# Substitutions in an antibody Fv against a Pseudovibrio DUF2267 protein

The target is a DUF2267 domain-containing protein from Pseudovibrio.

Target sequence: MPQEYQLASQQYEAFLLDAMESMDLVTRNRTYTCVQATLLAFRNRLTAEQVLTFADTLPVVLRAIFTSGWSRDDFNPEFGTMEDWVADAKALRRLHNFSDDKTPAGVAKVLRRHVDLPHFEQVLQQIGPDAMQFWGFESTAEAEAS

Starting Fv, numbered sequentially along each chain: VH: EVQLQESGPSLVKPSQTLSLTCSVTGDSIIDWYWSWIRKFPGNKLEYMGYINANGSTFYHPSLKSRISITRDTSKNQYYLQLNSVTTEDTATYYCARGSLQYWGQGTSVTVSS VL: DIVLTQSPATLSVTPGDSVSLSCRASQSISKFLHWYQQKSHESPRLLIKYANQSMSGIPSRFSGSGSGTDFTLSINSVETEDFGMYFCQQSKQTLLTFGGGTKLEIK

The two are predicted to dock like this:
């Protein structure tokens, strides 16, 4: 059995604790919901092939969270802006009383510490510049000028 | 702005270990992945490997038996150790951040008796 | 291993000329190809990433094109500051590789 499956729960626990500390969140449940909302907001901008390719970059438990309940009908081809991503994340969390606009950026920072970052970057570049920006990679002059 | 600076000896004897330090400012080394690259006489560039944000490493297959990349997060530094050097390891060594946008100045290392 | 072959090895031009530098990959690398400039006693400077995306602060006379196996760096109206070495580098595989370089020199 691949080591990633043997260690899946330990890796998820390490990620969750890092996210709690980095994002100054008090509970595991609130942290989970912030992570899930960010992943699903991103997922809604991906084609079926892109969902599967991106899912392969994630630690095992996050991969399961990311792919759970996926439907082809969720696809929105317009990537939008940081404001749109924040709005989507907030909509997924409307039953939780919070208003932190920094949730997608906070999750992105923590996730980058828990993936094989060269591979993660390559997959995001294959999706496009907007996917790169979503996860906090530096803009090119072309993107900044526009 | 991210800045990287290599330090270490400029002369190493054959069969000894080459040890280099990269000091990073303007960024935390736990947030990205960090590389070592060398440039041989004759302008040939070789990617040596990286250390990931989570501490895991990748090494060039031809160097795998001799190379170690490590870090000290409290000092915001990462290191290259290359064992059993020969004159063929004479090169300019660079540290660089992940996608190789930010490079150090480079440090020239000569392996000679 | 992905081999990058740059041509020509040396390109002698007069300031004001427009030039194209070639990089050919031994297998498809999609658009995971990057261009660097390195002047004497300096570190490499990233000019173009992902085949055609110019880095911030790079003069507009530099542009990149190509996909798959054939890539080009174009310099429109070469300036005296542009002379030096140019390298391509692929990031399709974990083991990054560089081309052998093209020296751009004054005629």
């Amino acid at each position: 059995m691949p080591q990633e499956y043997q260690l899946a729960s330990q890796q998820y626990e390490a990620f969750l604790l890092d996210a709690m500390e980095s994002m100054d969140l008090v509970t595991r449940n609130r942290t989970y919901t912030c992570v899930q909302a960010t992943l699903l907001a991103f997922r809604n901008r991906l084609t079926a092939e892109q969902v599967l390719t991106f899912a392969d970059t994630l630690p095992v438990v996050l991969r399961a969270i990311f792919t759970s309940g996926w439907s082809r009908d969720d696809f929105n081809p317009e990537f939008g802006t940081m404001e749109d991503w924040v709005a989507d994340a907030k909509a997924l969390r409307r039953l939780h009383n919070f208003s932190d606009d920094k949730t997608p950026a906070g999750v992105a920072k923590v996730l980058r510490r828990h993936v094989d970052l060269p591979h993660f970057e390559q997959v995001l570049q294959q999706i496009g510049p907007d996917a790169m920006q979503f996860w906090g990679f530096e803009s090119t002059a072309e993107a900044e000028a526009s | 702005e991210v800045q990287l600076q290599e330090s270490g000896p400029s002369l190493v004897k054959p069969s000894q270990t080459l040890s280099l330090t990269c000091s990073v400012t303007g960024d935390s080394i736990i947030d990205w992945y960090w590389s070592w690259i060398r440039k041989f006489p004759g302008n040939k560039l070789e990617y040596m490997g990286y250390i990931n944000a989570n501490g895991s490493t990748f090494y060039h297959p031809s160097l795998k038996s001799r190379i170690s990349i490590t870090r000290d997060t409290s000092k915001n530094q990462y290191y290259l150790q290359l064992n059993s050097v020969t004159t063929e390891d004479t090169a300019t060594y660079y540290c660089a951040r992940g996608s190789l946008q930010y490079w150090g100045q480079g440090t020239s290392v000569t392996v000679s008796s | 291993d992905i081999v990058l072959t740059q041509s020509p090895a040396t390109l002698s031009v007069t300031p004001g000329d427009s030039v194209s530098l070639s990089c050919r990959a031994s297998q498809s690398i999609s658009k995971f190809l990057h261009w660097y400039q390195q002047k004497s006693h300096e570190s490499p400077r990233l000019l173009i990433k992902y085949a055609n995306q110019s880095m911030s602060g790079i003069p507009s006379r530099f542009s990149g094109s190509g996909s798959g196996t054939d890539f080009t760096l174009s310099i429109n109206s070469v300036e005296t500051e542009d002379f030096g070495m140019y390298f391509c580098q692929q990031s399709k595989q974990t083991l990054l590789t560089f081309g052998g370089g093209t020296k751009l020199e004054i005629k």

Every structure and outcome here reflects how a prediction model sees the interface, and none is a laboratory measurement.

1. What does heavy N52Q in CDR-H2 do to the starting design? Result: Predicted binding is greatly improved. The starting Fv has no reliable placement on the target, whereas the mutant docks with heavy Gln52 hydrogen bonding to target Asp116 and the Leu117 backbone and resting against Pro118. Glutamine is one methylene longer than asparagine, which may bring its amide within reach of these partners. This mutant becomes the parent sequence, the running best on which further substitutions are made.

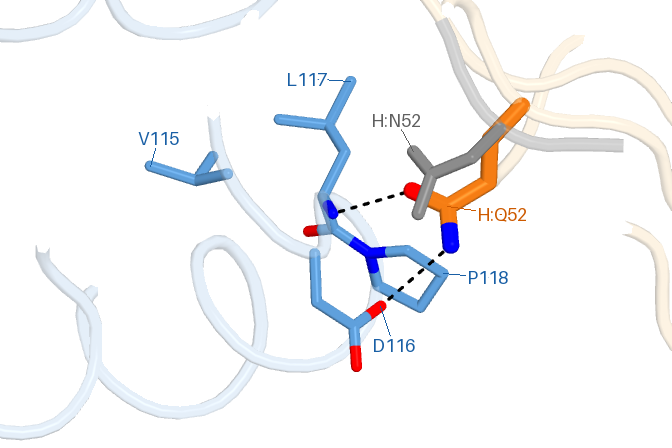
Heavy N52Q beside target Val115, Asp116, Leu117 and Pro118, with the old side chain gray, the new one orange and target residues blue. Here and below, any dashes link polar atoms that lie close in one sampled model; the description keeps to bonds found in a majority of the models.

2. What happens with light S30G in CDR-L1? Result: Predicted binding is essentially unchanged. Neither serine nor glycine keeps contact with the target, so the hydroxyl appears dispensable. The parent sequence stays as it is.

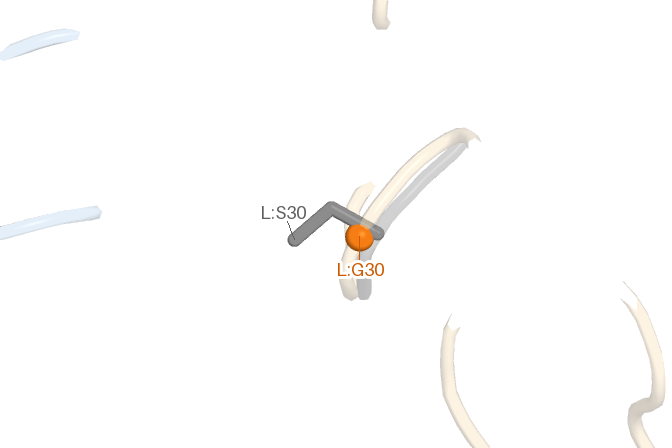
Light S30G, with no target residue near enough to draw.

3. How do light Y50T and S54K in CDR-L2 fare together with light K92T in CDR-L3? Result: The mutant is about level with the parent sequence and is not kept. Light Thr50 loses the tyrosine's packing against target Gln125, and light Lys54 loses a faint contact with target Thr140 and Ala141. Light residue 92 still hydrogen bonds to target Gln122 through its backbone, a bond that need not depend on the side chain.

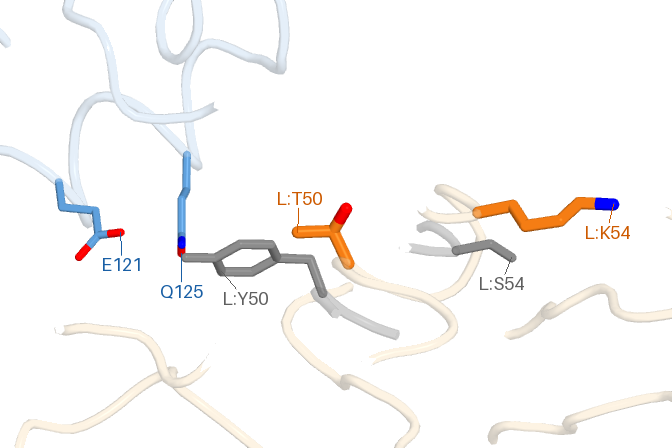
Light S54K and Y50T, shown with target Glu121 and Gln125.

4. What follows from heavy D31Q and Y33M in CDR-H1, plus light M55Y in CDR-L2? Result: Predicted binding is sharply reduced, and the mutant is dropped. In the parent sequence, heavy Asp31 lies against target Lys109 and forms a salt bridge with Arg113, while heavy Tyr33 covers target Leu117 and Pro118 and hydrogen bonds to Glu121. Light Met55 has no stable contact. The mutant cannot be placed with confidence, plausibly because the charge and the phenol ring are gone, though no substitution is tested alone.

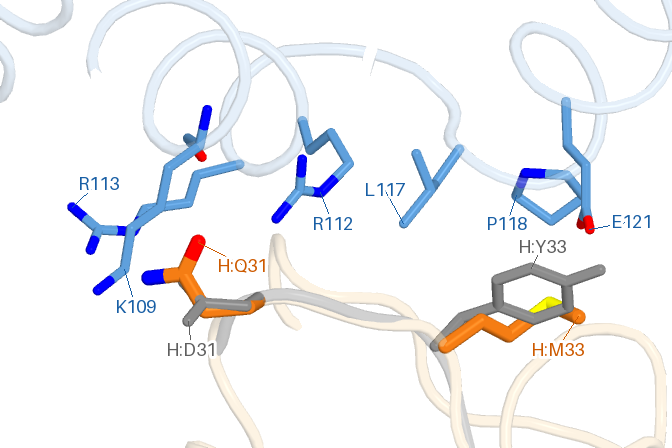
Heavy D31Q and Y33M laid onto the parent sequence's pose, near target Lys109, Arg113, Leu117, Pro118 and Glu121.

5. Does light S54L in CDR-L2 make a difference? Result: Predicted binding stays about the same. Light Ser54 only grazes target Thr140 and Ala141, while the leucine forms a main-chain hydrogen bond with the Ala141 backbone. The new bond brings no evident benefit, and serine stays.

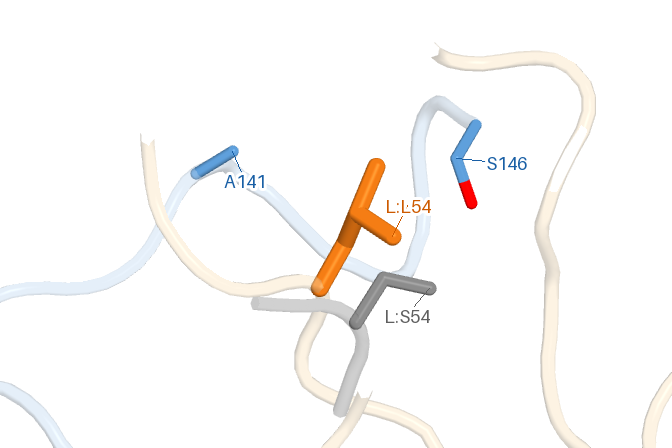
Light S54L with target Ala141 and Ser146.

6. What is the effect of heavy Y33H alone? Result: The mutant is inferior by the score, so tyrosine is retained. Histidine still meets target Pro118 but loses the Leu117 packing and the Glu121 hydrogen bond. Heavy Ser99 also loses its bond to target Glu121, although heavy Gln52 gains packing against target Asp116. The smaller ring probably cannot span both the nonpolar patch and the carboxylate.

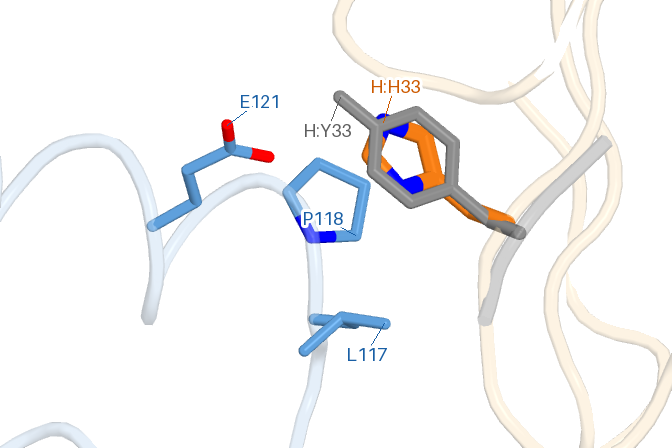
Heavy Y33H with target Leu117, Pro118 and Glu121.

7. How does the framework substitution light K49Y compare? Result: Predicted binding is about unchanged, and lysine stays. Light Lys49 hydrogen bonds to the backbone of target Glu138 and lies against Thr140, whereas tyrosine both bonds to and packs against Glu138. The Fv shifts, bringing light Tyr50 against target Gln126. One set of contacts seems to replace another of similar worth.

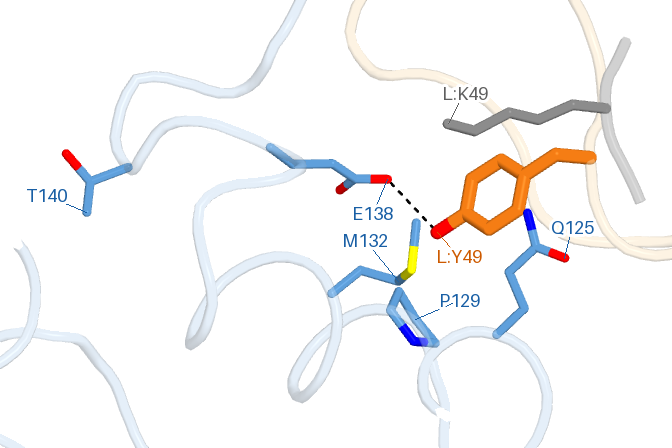
Light K49Y among target Gln125, Pro129, Met132, Glu138 and Thr140.

8. What comes of light Y50I and N52S in CDR-L2 with light T94K in CDR-L3? Result: Predicted binding is improved, and all three enter the parent sequence. Light Ile50 packs against target Gln125 as tyrosine does, and light residues 52 and 94 have no lasting target contact before or after. The pose moves, but the contacts neither explain the gain nor single out a substitution.

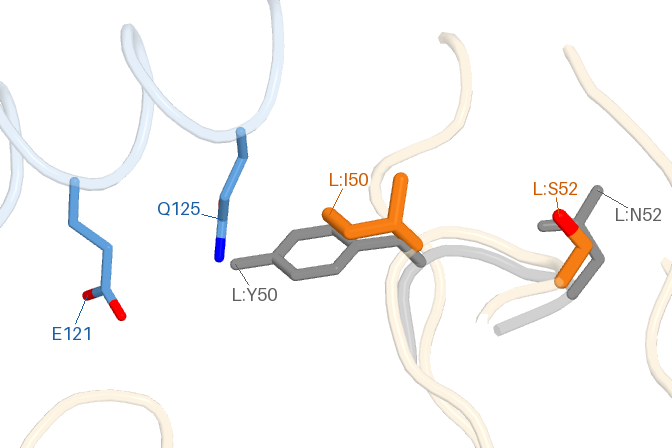
Light Y50I and N52S, shown with target Glu121 and Gln125.

9. What does heavy S99D in CDR-H3 do? Result: The mutant is far inferior by the score and is discarded. Serine hydrogen bonds to target Glu121, while aspartate sets a negative charge beside that carboxylate, making repulsion the likely cause. The Fv also shifts: the heavy Asp31 backbone gains a hydrogen bond to target Arg112, and light Phe32 comes away from target Gln126.

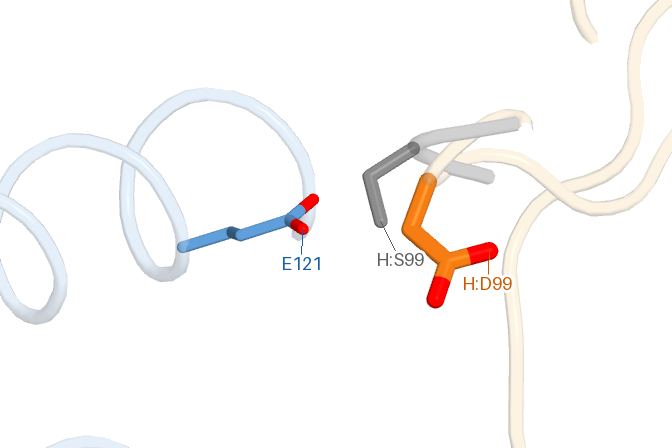
Heavy S99D beside target Glu121.

10. How does heavy Q101E, also in CDR-H3, fare? Result: There is little change in predicted binding, and glutamine stays. Heavy Gln101 just brushes target Glu138, and glutamate puts a like charge near it. Meanwhile heavy Asp31 gains a salt bridge with target Lys109, and light Gln53 packs against target Pro129, which may offset any repulsion.

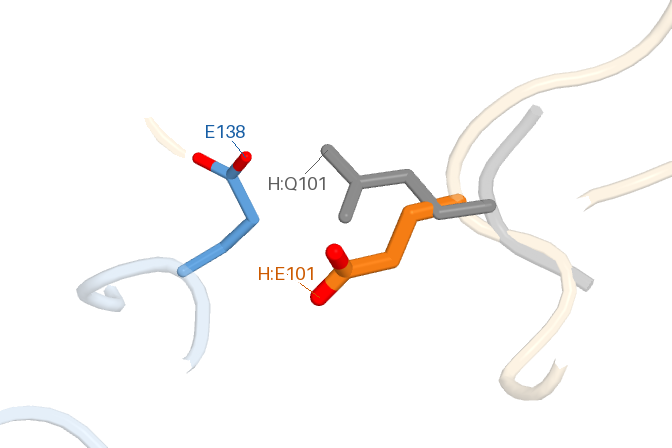
Heavy Q101E beside target Glu138.

11. What happens with heavy A53G in CDR-H2? Result: The mutant is superior by the score and becomes the parent sequence. Neither alanine nor glycine makes steady contact with the target. However, neighboring heavy Gln52 trades its hydrogen bond to target Asp116 for one to the Val115 backbone and packs against Leu117, while light Lys94 gains a salt bridge with target Asp116. Glycine's backbone freedom may let the loop settle into this arrangement.

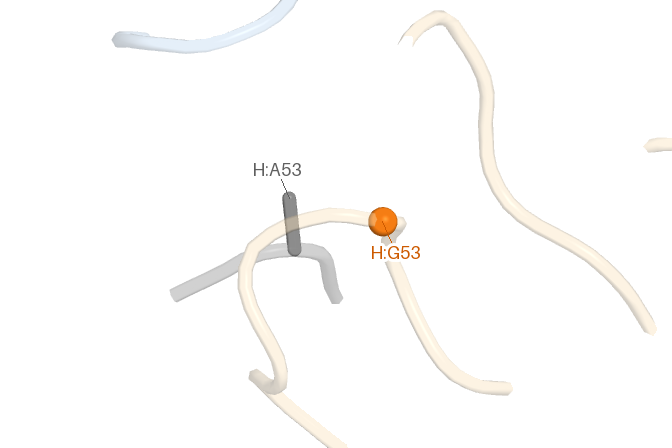
Heavy A53G, with no target residue close enough to show.

12. What does heavy Q101E do in this new parent sequence? Result: Predicted binding is again about unchanged, and the substitution is left out. Glutamine now has no stable target contact, and glutamate sits near the like-charged target Glu121. New contacts may compensate: heavy Tyr102 hydrogen bonds to target Glu138, and light Gln53 meets target Pro129 and bonds to Thr140.

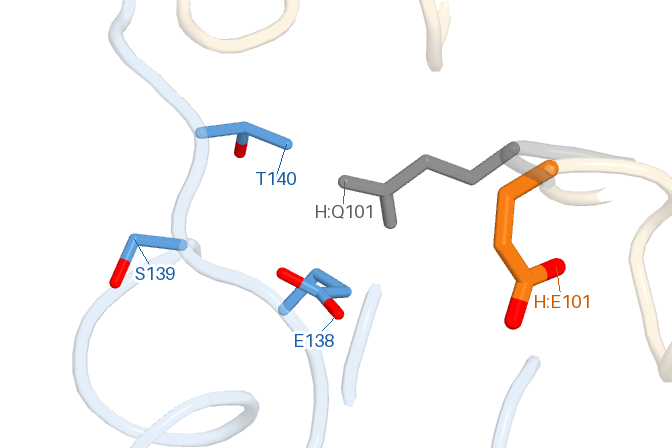
Heavy Q101E with target Glu138, Ser139 and Thr140.

13. How do heavy I30V, D31Y and Y33L in CDR-H1 act together? Result: Predicted binding is greatly reduced, so the parent sequence stands. Heavy Ile30 ordinarily rests against target Arg113, alongside the heavy Asp31 salt bridge, but this mutant has no dependable docking. Tyrosine lacks aspartate's charge, and leucine cannot supply the heavy Tyr33 hydrogen bond to target Glu121. Either loss could matter, as could the shorter valine.

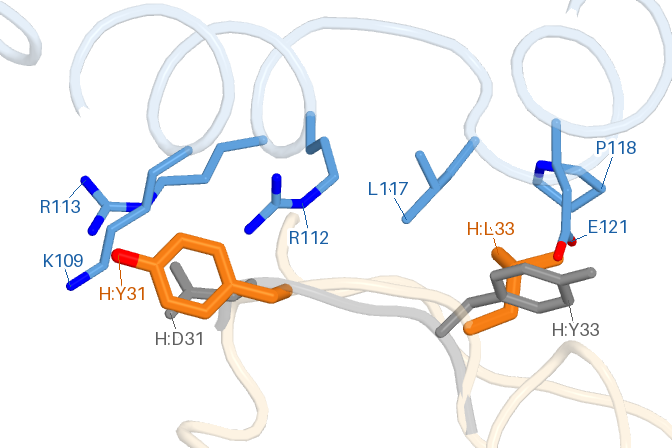
Heavy D31Y and Y33L laid onto the parent sequence's pose, near target Lys109, Arg113, Leu117, Pro118 and Glu121.

14. What is the effect of heavy Y50F in CDR-H2? Result: The mutant roughly ties with the parent sequence, which keeps tyrosine. Both rings lie against target Pro118, suggesting that the hydroxyl adds little here.

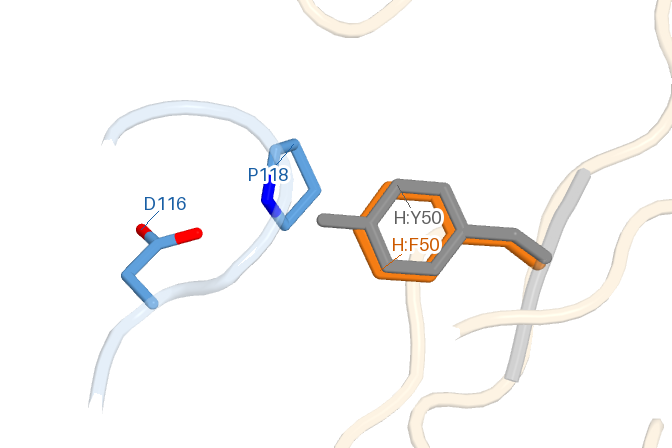
Heavy Y50F with target Asp116 and Pro118.

15. What follows from heavy Y33R combined with light S56R in CDR-L2 and light K94F in CDR-L3? Result: By the score this mutant is far inferior, and it is not adopted. No trustworthy pose emerges. Arginine replaces the aromatic ring that covers target Leu117 and Pro118, and phenylalanine cannot keep the light Lys94 salt bridge with target Asp116. Light Ser56 only skims target Glu142, so the other two substitutions are likelier causes, though their effects cannot be separated.

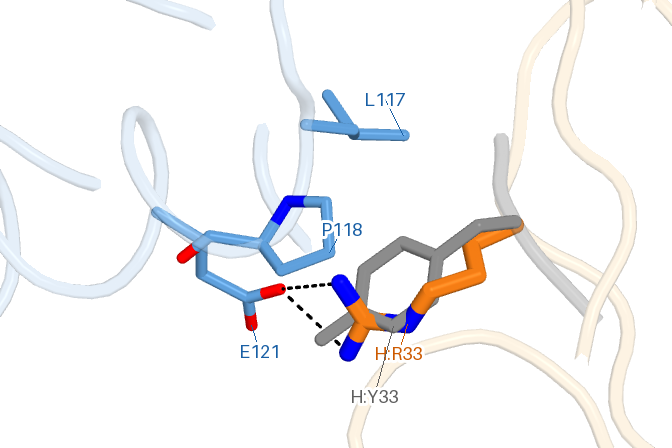
Heavy Y33R with target Leu117, Pro118 and Glu121.

16. What comes of heavy S99H with light F32Q in CDR-L1 and light K92Q in CDR-L3? Result: Predicted binding is reduced, and none is kept. Heavy His99 preserves the hydrogen bond to target Glu121, packs against it and adds a bond to Gln125. Light Gln92 retains the backbone bond to target Gln122. Light Gln32, however, only grazes target Gln122, Gln125 and Gln126, where phenylalanine packs against Gln122 and Gln126. Losing that ring may outweigh the added contacts, but the substitution is not isolated.

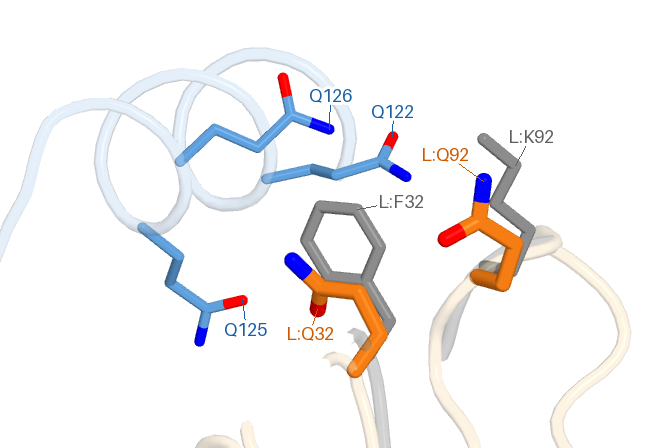
Light F32Q and K92Q with target Gln122, Gln125 and Gln126.

The best design carries heavy N52Q and A53G with light Y50I, N52S and T94K. Its predicted binding is greatly improved over the start, and its interface is modelled with confidence.

Final sequence: VH: EVQLQESGPSLVKPSQTLSLTCSVTGDSIIDWYWSWIRKFPGNKLEYMGYIQGNGSTFYHPSLKSRISITRDTSKNQYYLQLNSVTTEDTATYYCARGSLQYWGQGTSVTVSS VL: DIVLTQSPATLSVTPGDSVSLSCRASQSISKFLHWYQQKSHESPRLLIKIASQSMSGIPSRFSGSGSGTDFTLSINSVETEDFGMYFCQQSKQKLLTFGGGTKLEIK

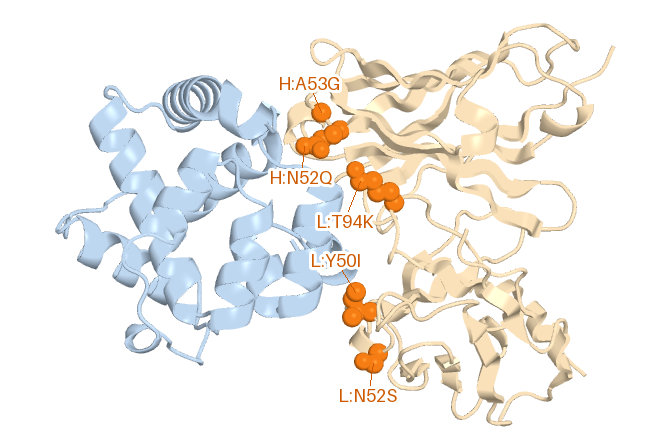
The final complex, with the target pale blue, the binder pale orange and side chains that differ from the start as orange spheres.

What does this target want from a binder? The predictions favor glutamine at heavy 52, reaching the backbone of target Arg112, Val115 and Leu117, with glycine next to it at heavy 53. They favor heavy Tyr33 spanning target Leu117, Pro118 and Glu121, and a small, neutral hydrogen bond donor, heavy Ser99, beside that glutamate. At heavy 50, either tyrosine or phenylalanine serves against target Pro118.

Other preferences rest on modelled contacts and combined substitutions, so they are less certain. Heavy Asp31 and light Lys94 supply opposite charges for target Arg113 and Asp116, respectively. Nonpolar side chains provide packing: heavy Ile30 on target Arg113, heavy Trp32 on target Arg112 and Phe137, and light Phe32 and Ile50 along target Gln122, Gln125 and Gln126. Light residues 91 and 92 meet target Gln122 through their backbones.

The predictions argue against aspartate at heavy 99 and against replacing heavy Tyr33, since every mutant lacking it is inferior. The substitutions tried at light 30, 49 and 54 and heavy 101 make little difference, even when they add contacts.